The target is a DUF7344 domain-containing protein from Halobaculum.

Target sequence: MPADDVLRGPSDQSESLEEPIGRYPSTASLPEDDRHRVLASERRRHVLAIASARPAPIPLEALAAAVVAREDADPADDETRERAVISLHHVHLPLLDDHGVVEYDPNERELLA

Starting minibinder sequence: MKTIYVFVKDKETGGYAYLEIVDGKPNKFFLYGYGNGIPKKILDKVYEAALKAAPLNSVEKIEEKLKNINLDEVLPYAKEKYMIWAELIEQ

In silico complex, binder last:
């Protein structure tokens, strides 16, 4: 049994299954209504996961391909990737940036943090 | 709140337009880049078709209407010039 002793948790757990704050720590400081809004999109949740797993900067095209792959679609399909690029650039990344959970440069089309 | 966008993109210029539908009701319309160069008759055809979806809060039903548009009836070769789709933005 690998490593289960190291993972001994607190004695009394009310840990929520899949608690959104623990899964998306960049949203932890948001008011609850803002955090709900930020996390209301599957695509935005993928962006946050990718941003936490990869070093910045992340070019928009690479981010779109990674998001498409997480959505179980084909990132090599030009139209699928292009649709993701448009909505990420126009809708999702600006919303995340406005809430301070990412830093997006719309001129260079890069996720900086 | 359920938000769906219906996009029309000009493949040549890269400009696009989109209609925001919130909780089954059309809300706002946007143009970006060279999206103002998309012929009004193309936009009208697309959004007339999309708005016939029942229910209008279903991306799948909107996509069914979009698939059945014959854009070449509106302008020659329009099917090759414009990409149209719907996306569930949030739920």
């Amino acid at each position: 049994m690998p490593a289960d002793d190291v993972l001994r948790g607190p004695s009394d757990q009310s840990e929520s299954l899949e608690e959104p704050i623990g899964r998306y720590p960049s949203t932890a400081s948001l008011p609850e209504d803002d955090r709900h809004r930020v996390l209301a999109s599957e695509r935005r949740r993928h962006v946050l996961a990718i941003a936490s797993a990869r070093p910045a900067p992340i070019p928009l095209e690479a981010l779109a391909a990674a998001v498409v792959a997480r959505e179980d679609a084909d990132p090599a399909d030009d139209e699928t990737r292009e649709r993701a690029v448009i909505s990420l650039h126009h809708v999702h990344l600006p919303l995340l940036d406005d809430h301070g959970v990412v830093e997006y440069d719309p001129n260079e089309r890069e996720l900086l943090a | 709140m359920k938000t769906i966008y219906v996009f029309v993109k000009d493949k040549e210029t890269g400009g696009y337009a989109y209609l925001e539908i919130v909780d089954g009701k059309p809300n706002k319309f946007f143009l970006y880049g060279y999206g103002n160069g998309i012929p009004k008759k193309i936009l009208d055809k697309v959004y007339e078709a999309a708005l016939k979806a029942a229910p209008l809060n279903s991306v799948e039903k909107i996509e069914e209407k979009l698939k059945n548009i014959n854009l070449d009836e509106v302008l020659p070769y329009a099917k090759e010039k414009y990409m149209i789709w719907a996306e569930l933005i949030e739920q």

All structures here were computed, so every effect on binding is a prediction rather than a measurement.

## Mutant 1: I84V

The I84V variant was predicted to bind no differently from the starting design, which remained the current lead. On the binder's fourth strand, Ile84 only grazed target Arg83, as did the smaller valine, so there was probably little to lose.

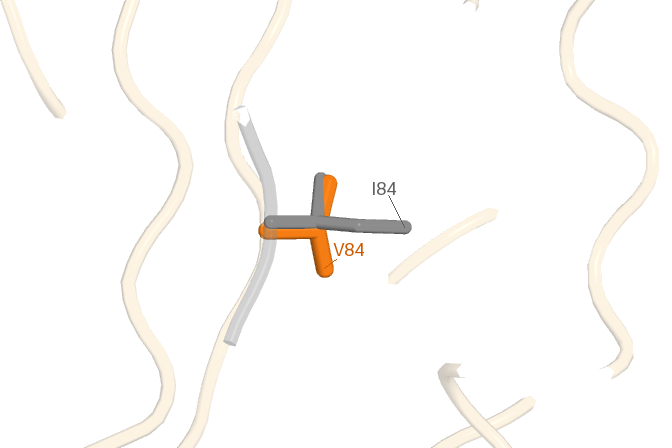
I84V, with the old side chain in gray and the new in orange; target residues, blue in other close-ups, are too distant to be drawn. These views use one predicted model apiece and draw its polar contacts as dashes; a bond that most other predictions lack is treated as absent in the text.

## Mutant 2: W85F

Incorporating W85F left predicted affinity about the same, and it was not kept. Although the binder shifted, phenylalanine at this fourth-strand position lay against target Arg83 and Ile86 as tryptophan had. A smaller aromatic ring apparently covered this patch adequately.

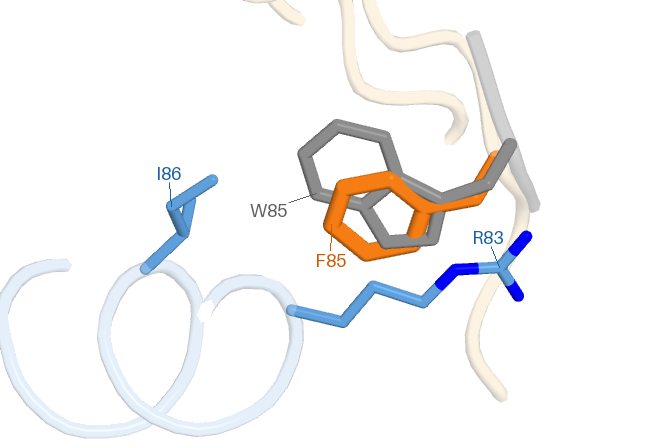
W85F beside target Arg83 and Ile86.

## Mutant 3: E90R

After E90R, modelled binding deteriorated. Binder Glu90, late in the fourth strand, had rested against target Arg37 and Ala40 and formed salt bridges with Arg37 and Arg44. The mutant could not be placed reliably, but a long, positive side chain is plausibly unwelcome beside those arginines.

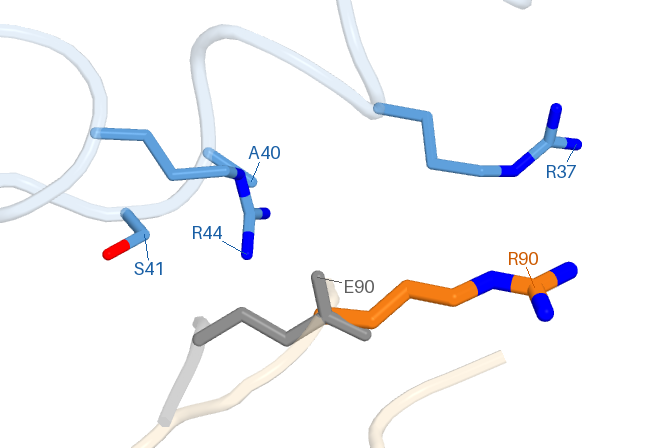
E90R with target Arg37, Ala40, Ser41 and Arg44.

## Mutant 4: Y5P

With Y5P, computed affinity was lowered relative to the current lead. Tyr5, in the binder's first strand, had leaned on target Val91, whereas the mutant's placement was uncertain. Proline lacks a backbone amide hydrogen and restricts backbone angles, so it may have disturbed the strand itself.

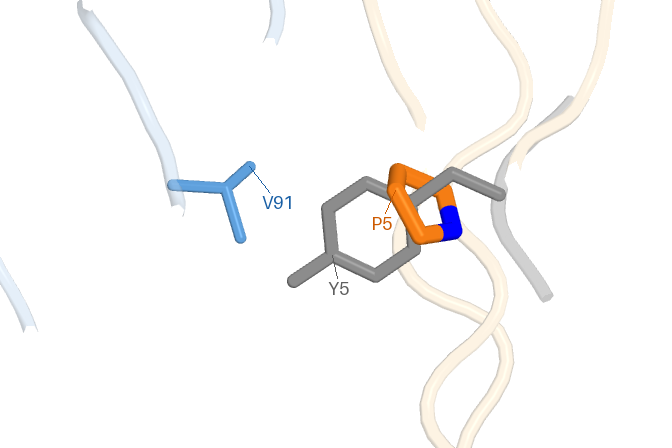
Y5P near target Val91.

## Mutant 5: E87G

The E87G variant was predicted to bind far worse. From the fourth strand, binder Glu87 had made a salt bridge with target Arg43 and hydrogen bonds with target Ser87 and His92. Glycine has no side chain to support this network, which may be why no dependable complex emerged.

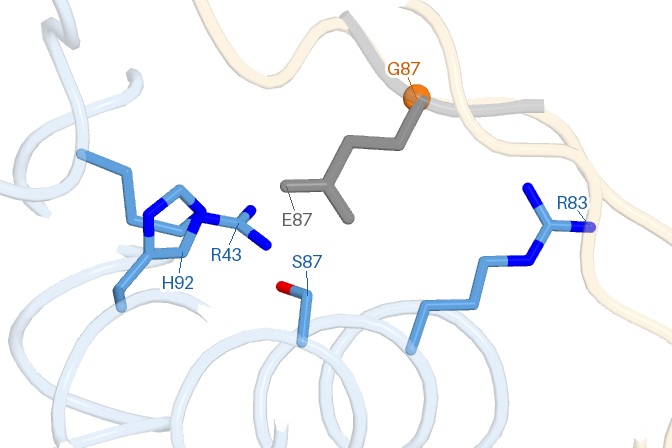
E87G laid onto the earlier design's pose, with target Arg43, Arg83, Ser87 and His92.

## Mutant 6: Y5M/M83Y

Introducing Y5M/M83Y did not appreciably alter expected affinity, and neither substitution was kept. Binder Met5 preserved the contact with target Val91. On the fourth strand, Met83 had touched target Glu79 and Glu82, while Tyr83 retained only Glu79. The individual effects could not be separated.

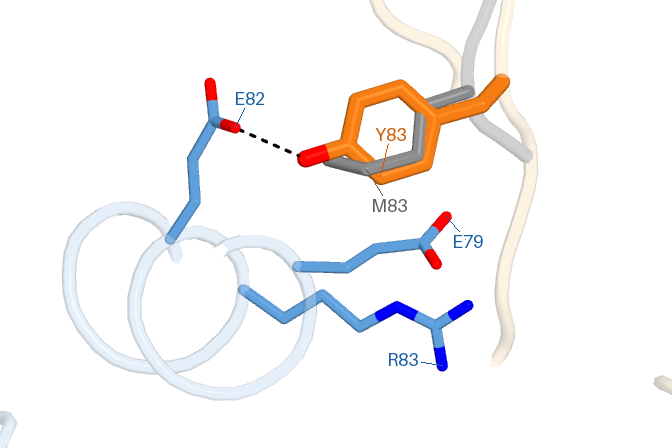
M83Y with target Glu79, Glu82 and Arg83.

## Mutant 7: Y32Q/E87R

Following Y32Q/E87R, predicted binding deteriorated sharply, with no trustworthy arrangement of the complex. The binder gave up the third-strand Tyr32 ring, which had lain against target His90, and reversed the charge that had paired with target Arg43. The reversal seems the likelier cause given E87G, though it was not tested alone.

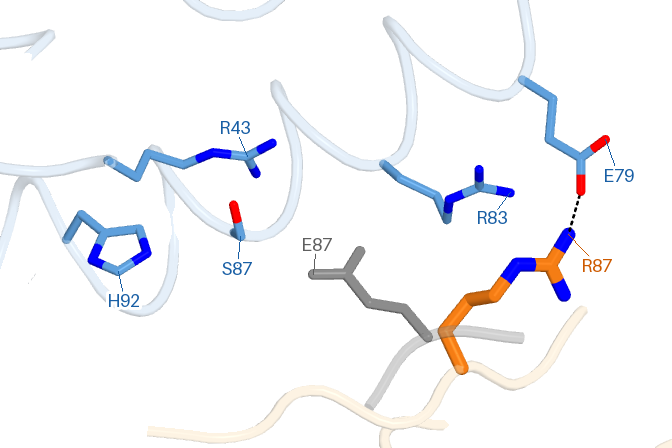
E87R among target Arg43, Glu79, Arg83, Ser87 and His92.

## Mutant 8: Y32N/E90Y

Relative to the current lead, Y32N/E90Y lowered modelled affinity, and the binder's position was unresolved. Asparagine replaced the ring next to target His90, and a bulky tyrosine replaced the glutamate serving target Arg37 and Arg44. Either substitution could have been responsible.

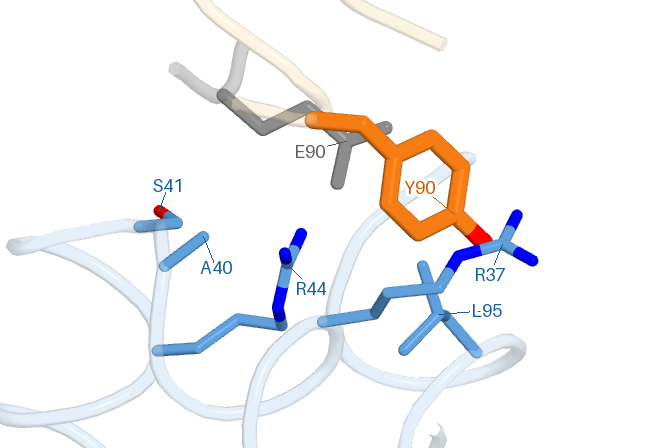
E90Y with target Arg37, Ala40, Ser41, Arg44 and Leu95.

## Mutant 9: E87Q

The E87Q variant was expected to bind far worse and gave no reliable complex. Glutamine has nearly the shape of glutamate and can still form hydrogen bonds, but it is neutral. This suggests that the negative charge facing target Arg43 was what mattered.

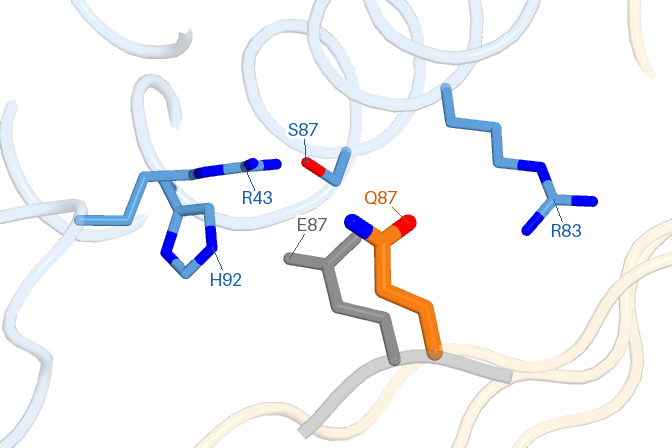
E87Q beside target Arg43, Arg83, Ser87 and His92.

## Mutant 10: E87Y

Incorporating E87Y greatly reduced predicted affinity and left the binding geometry in doubt. A hydroxyl on a large ring was apparently no substitute for a carboxylate among target Arg43, Ser87 and His92. The starting design was still the current lead.

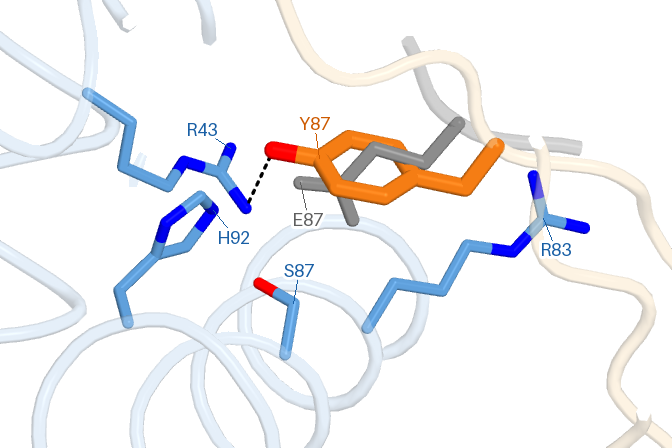
E87Y with target Arg43, Arg83, Ser87 and His92.

## Mutant 11: Y18R

After Y18R, modelled binding improved greatly, and this mutant became the current lead. Tyr18, on the binder's second strand, had sat against target His90, whereas arginine only brushed target His90 and Val91. Elsewhere, binder Glu63 gained a salt bridge with target Arg83, while binder Tyr16 and Tyr32 lost contact with target Ile86 and His90, respectively.

These contacts do not explain the gain, since the same salt bridge had appeared in neutral mutants. Added positive charge may have suited a target that is acidic overall.

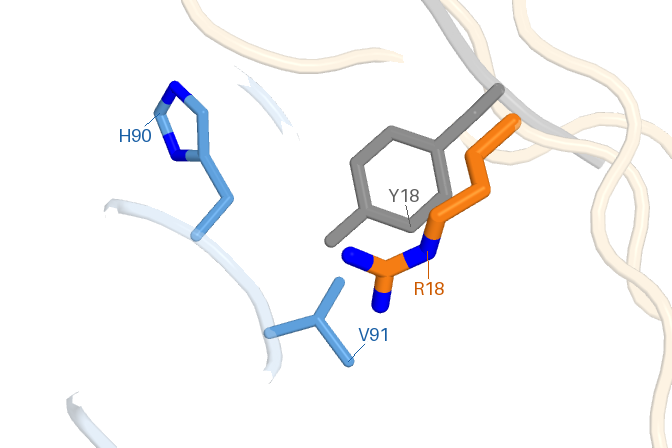
Y18R near target His90 and Val91.

## Mutant 12: Y16T

Adding Y16T raised computed affinity, making Y16T/Y18R the current lead. Threonine at this second-strand position kept tyrosine's contact with target His90 but not its hydrogen bond. Binder Phe7 now reached target Ser87, and binder Tyr32 returned to His90, so the smaller side chain may have let its neighbours settle closer.

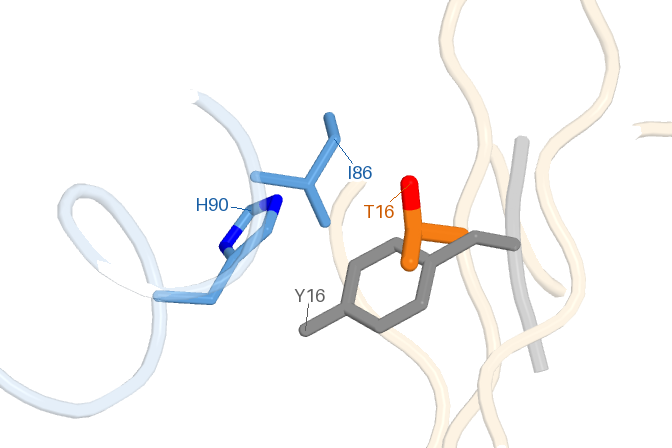
Y16T with target Ile86 and His90.

## Mutant 13: F7M/I89Y

The F7M/I89Y variant was predicted to bind far worse and could not be positioned with confidence. First-strand Phe7 of the binder had covered target Ile86, Ser87 and Val91. Fourth-strand Ile89 had nestled against target Val91 and His92, its backbone hydrogen-bonded to target Ser41. Either substitution might have spoiled the close fit around Val91.

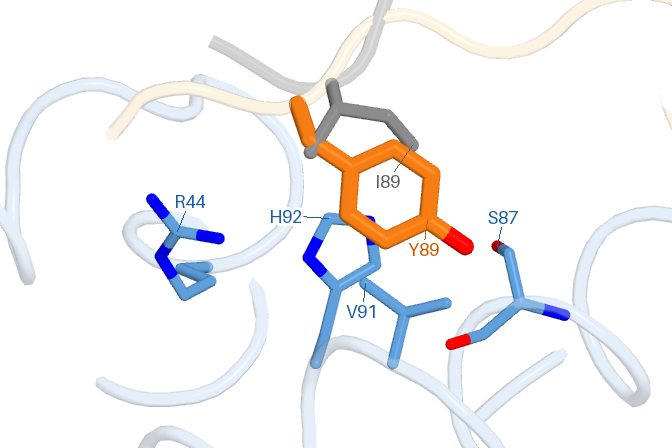
I89Y laid onto the earlier design's pose, with target Arg44, Ser87, Val91 and His92.

## Mutant 14: M83Y

Introducing M83Y alone sharply reduced expected affinity. Tyrosine kept methionine's contacts with target Glu79 and Glu82 and added packing and a hydrogen bond with target Arg83, so the contacts do not account for the loss. The substitution had been tolerated alongside Y5M in the starting design, suggesting that its effect depended on the surrounding sequence.

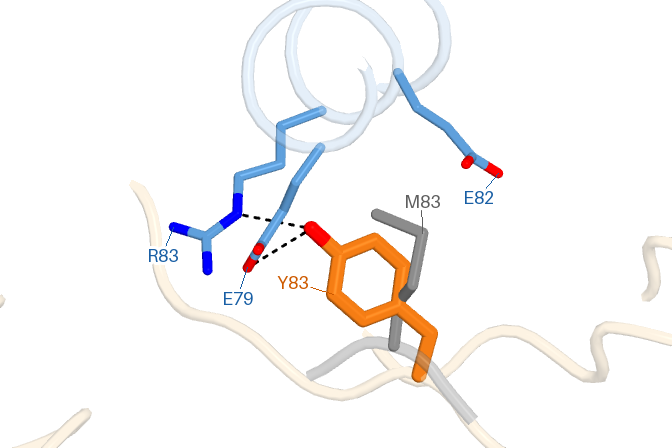
M83Y beside target Glu79, Glu82 and Arg83.

## Mutant 15: Y5N/K9Y

Following Y5N/K9Y, predicted binding improved, and both first-strand substitutions joined the current lead. Binder Tyr9 replaced lysine's salt bridge to target Glu82 with a hydrogen bond and stayed against target Ile86. Binder Asn5 largely withdrew from target Val91, which binder Arg18 now pressed against. Tyrosine may suit a spot that is partly polar and partly hydrophobic, but neither substitution can be credited alone.

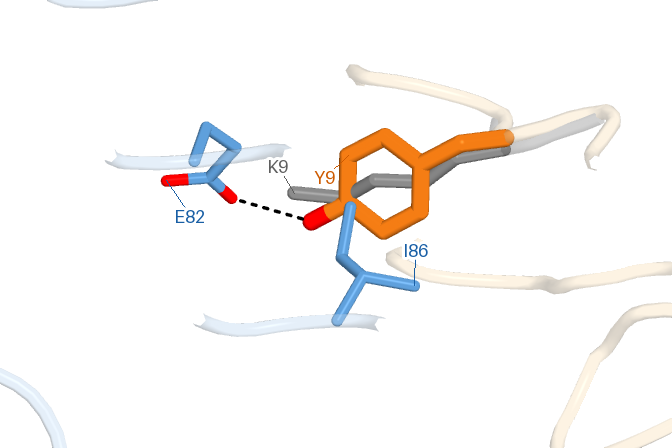
K9Y with target Glu82 and Ile86.

## Mutant 16: E90T

With E90T, modelled affinity was neither clearly raised nor lowered, and the current lead kept Glu90. Threonine exchanged the salt bridges with target Arg37 and Arg44 for a hydrogen bond to Arg44. The backbone of binder Ile89 switched from target Ser41 to Arg44, and binder Lys11 gained a salt bridge with target Glu79. Such rearrangements may have compensated for the missing charge.

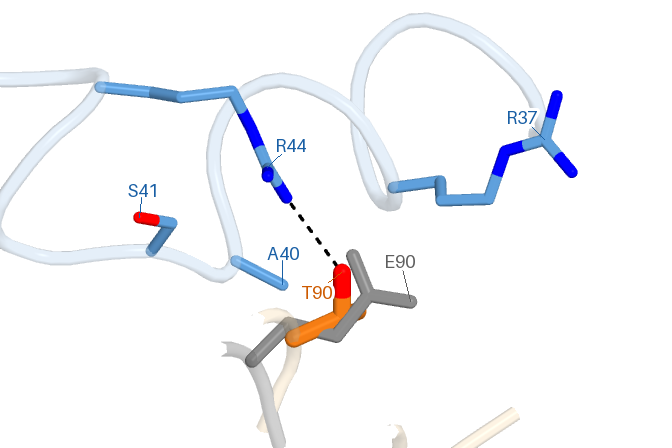
E90T among target Arg37, Ala40, Ser41 and Arg44.

## Mutant 17: Q91L

The Q91L variant was computed to bind far worse. The binder's terminal Gln91 had shared a backbone-to-backbone hydrogen bond with target Ala40, while leucine merely skimmed target Arg37, Arg44, Val91 and Leu95. Hydrogen bonds from binder Glu87 to target His92 and from binder Ile89 to target Ser41 also disappeared. The hydrophobic side chain may have drawn the terminus out of place and unsettled the adjoining strand.

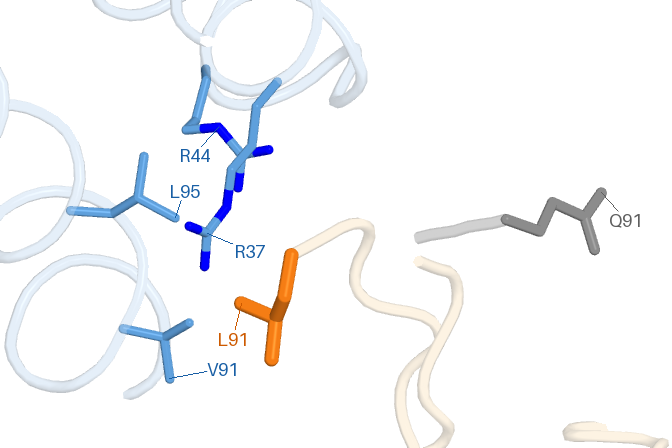
Q91L, with the old binder laid onto the new pose, near target Arg37, Arg44, Val91 and Leu95.

## Mutant 18: I89F/E90R

Incorporating I89F/E90R greatly reduced predicted affinity. Binder Phe89 touched target Arg44, Val91 and His92 but lost the backbone hydrogen bond to target Ser41. Binder Arg90 retained only target Ala40, without glutamate's salt bridges. E90R had already been unfavorable alone in the starting design, so the share due to phenylalanine was unclear.

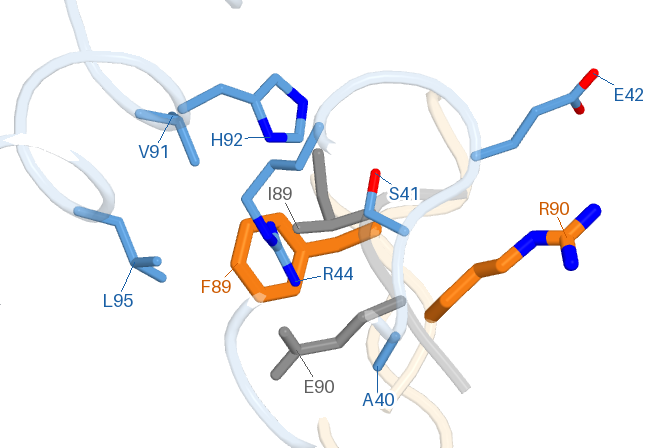
I89F/E90R with target Ala40, Ser41, Glu42, Arg44, Val91, His92 and Leu95.

## The resulting design

The best design overall was Y5N/K9Y/Y16T/Y18R, predicted to bind far better than the start and with a confidently modelled interface.

Final sequence: MKTINVFVYDKETGGTARLEIVDGKPNKFFLYGYGNGIPKKILDKVYEAALKAAPLNSVEKIEEKLKNINLDEVLPYAKEKYMIWAELIEQ

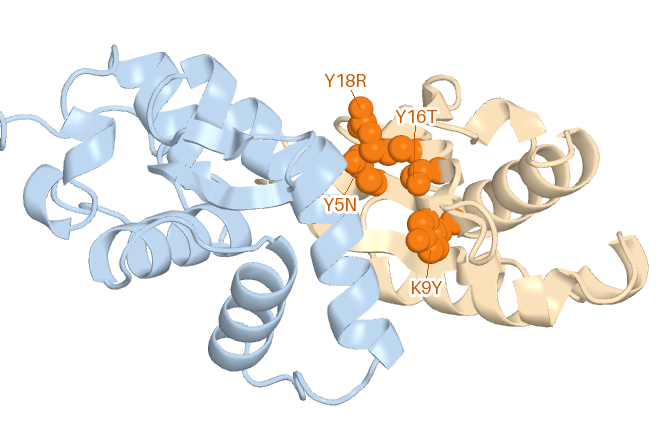
The final complex, with the target in pale blue, the binder in pale orange and side chains that differ from the start as orange spheres.

## What the predictions favor

The predictions most clearly favor glutamate at binder position 87, facing target Arg43, Ser87 and His92; even glutamine was very costly. Along the same strand, they favor methionine at 83, an aromatic ring at 85 over target Arg83 and Ile86, and isoleucine at 89 against target Val91 and His92. Position 90 accepted glutamate or threonine, while glutamine at 91 preserved the backbone bond to target Ala40.

On the binder's other strands, the preferred residues were arginine at 18 and a small threonine at 16, near target Val91 and His90, together with the Asn5/Tyr9 pair. Binder Phe7 and Tyr32 supplied aromatic packing, although, like Ile89, they were never changed alone.

The models argue against removing the charge at binder position 87, and against proline at 5, arginine at 90, leucine at 91 and, in the Y16T/Y18R background, tyrosine at 83. Extra contacts alone were a poor guide to predicted affinity.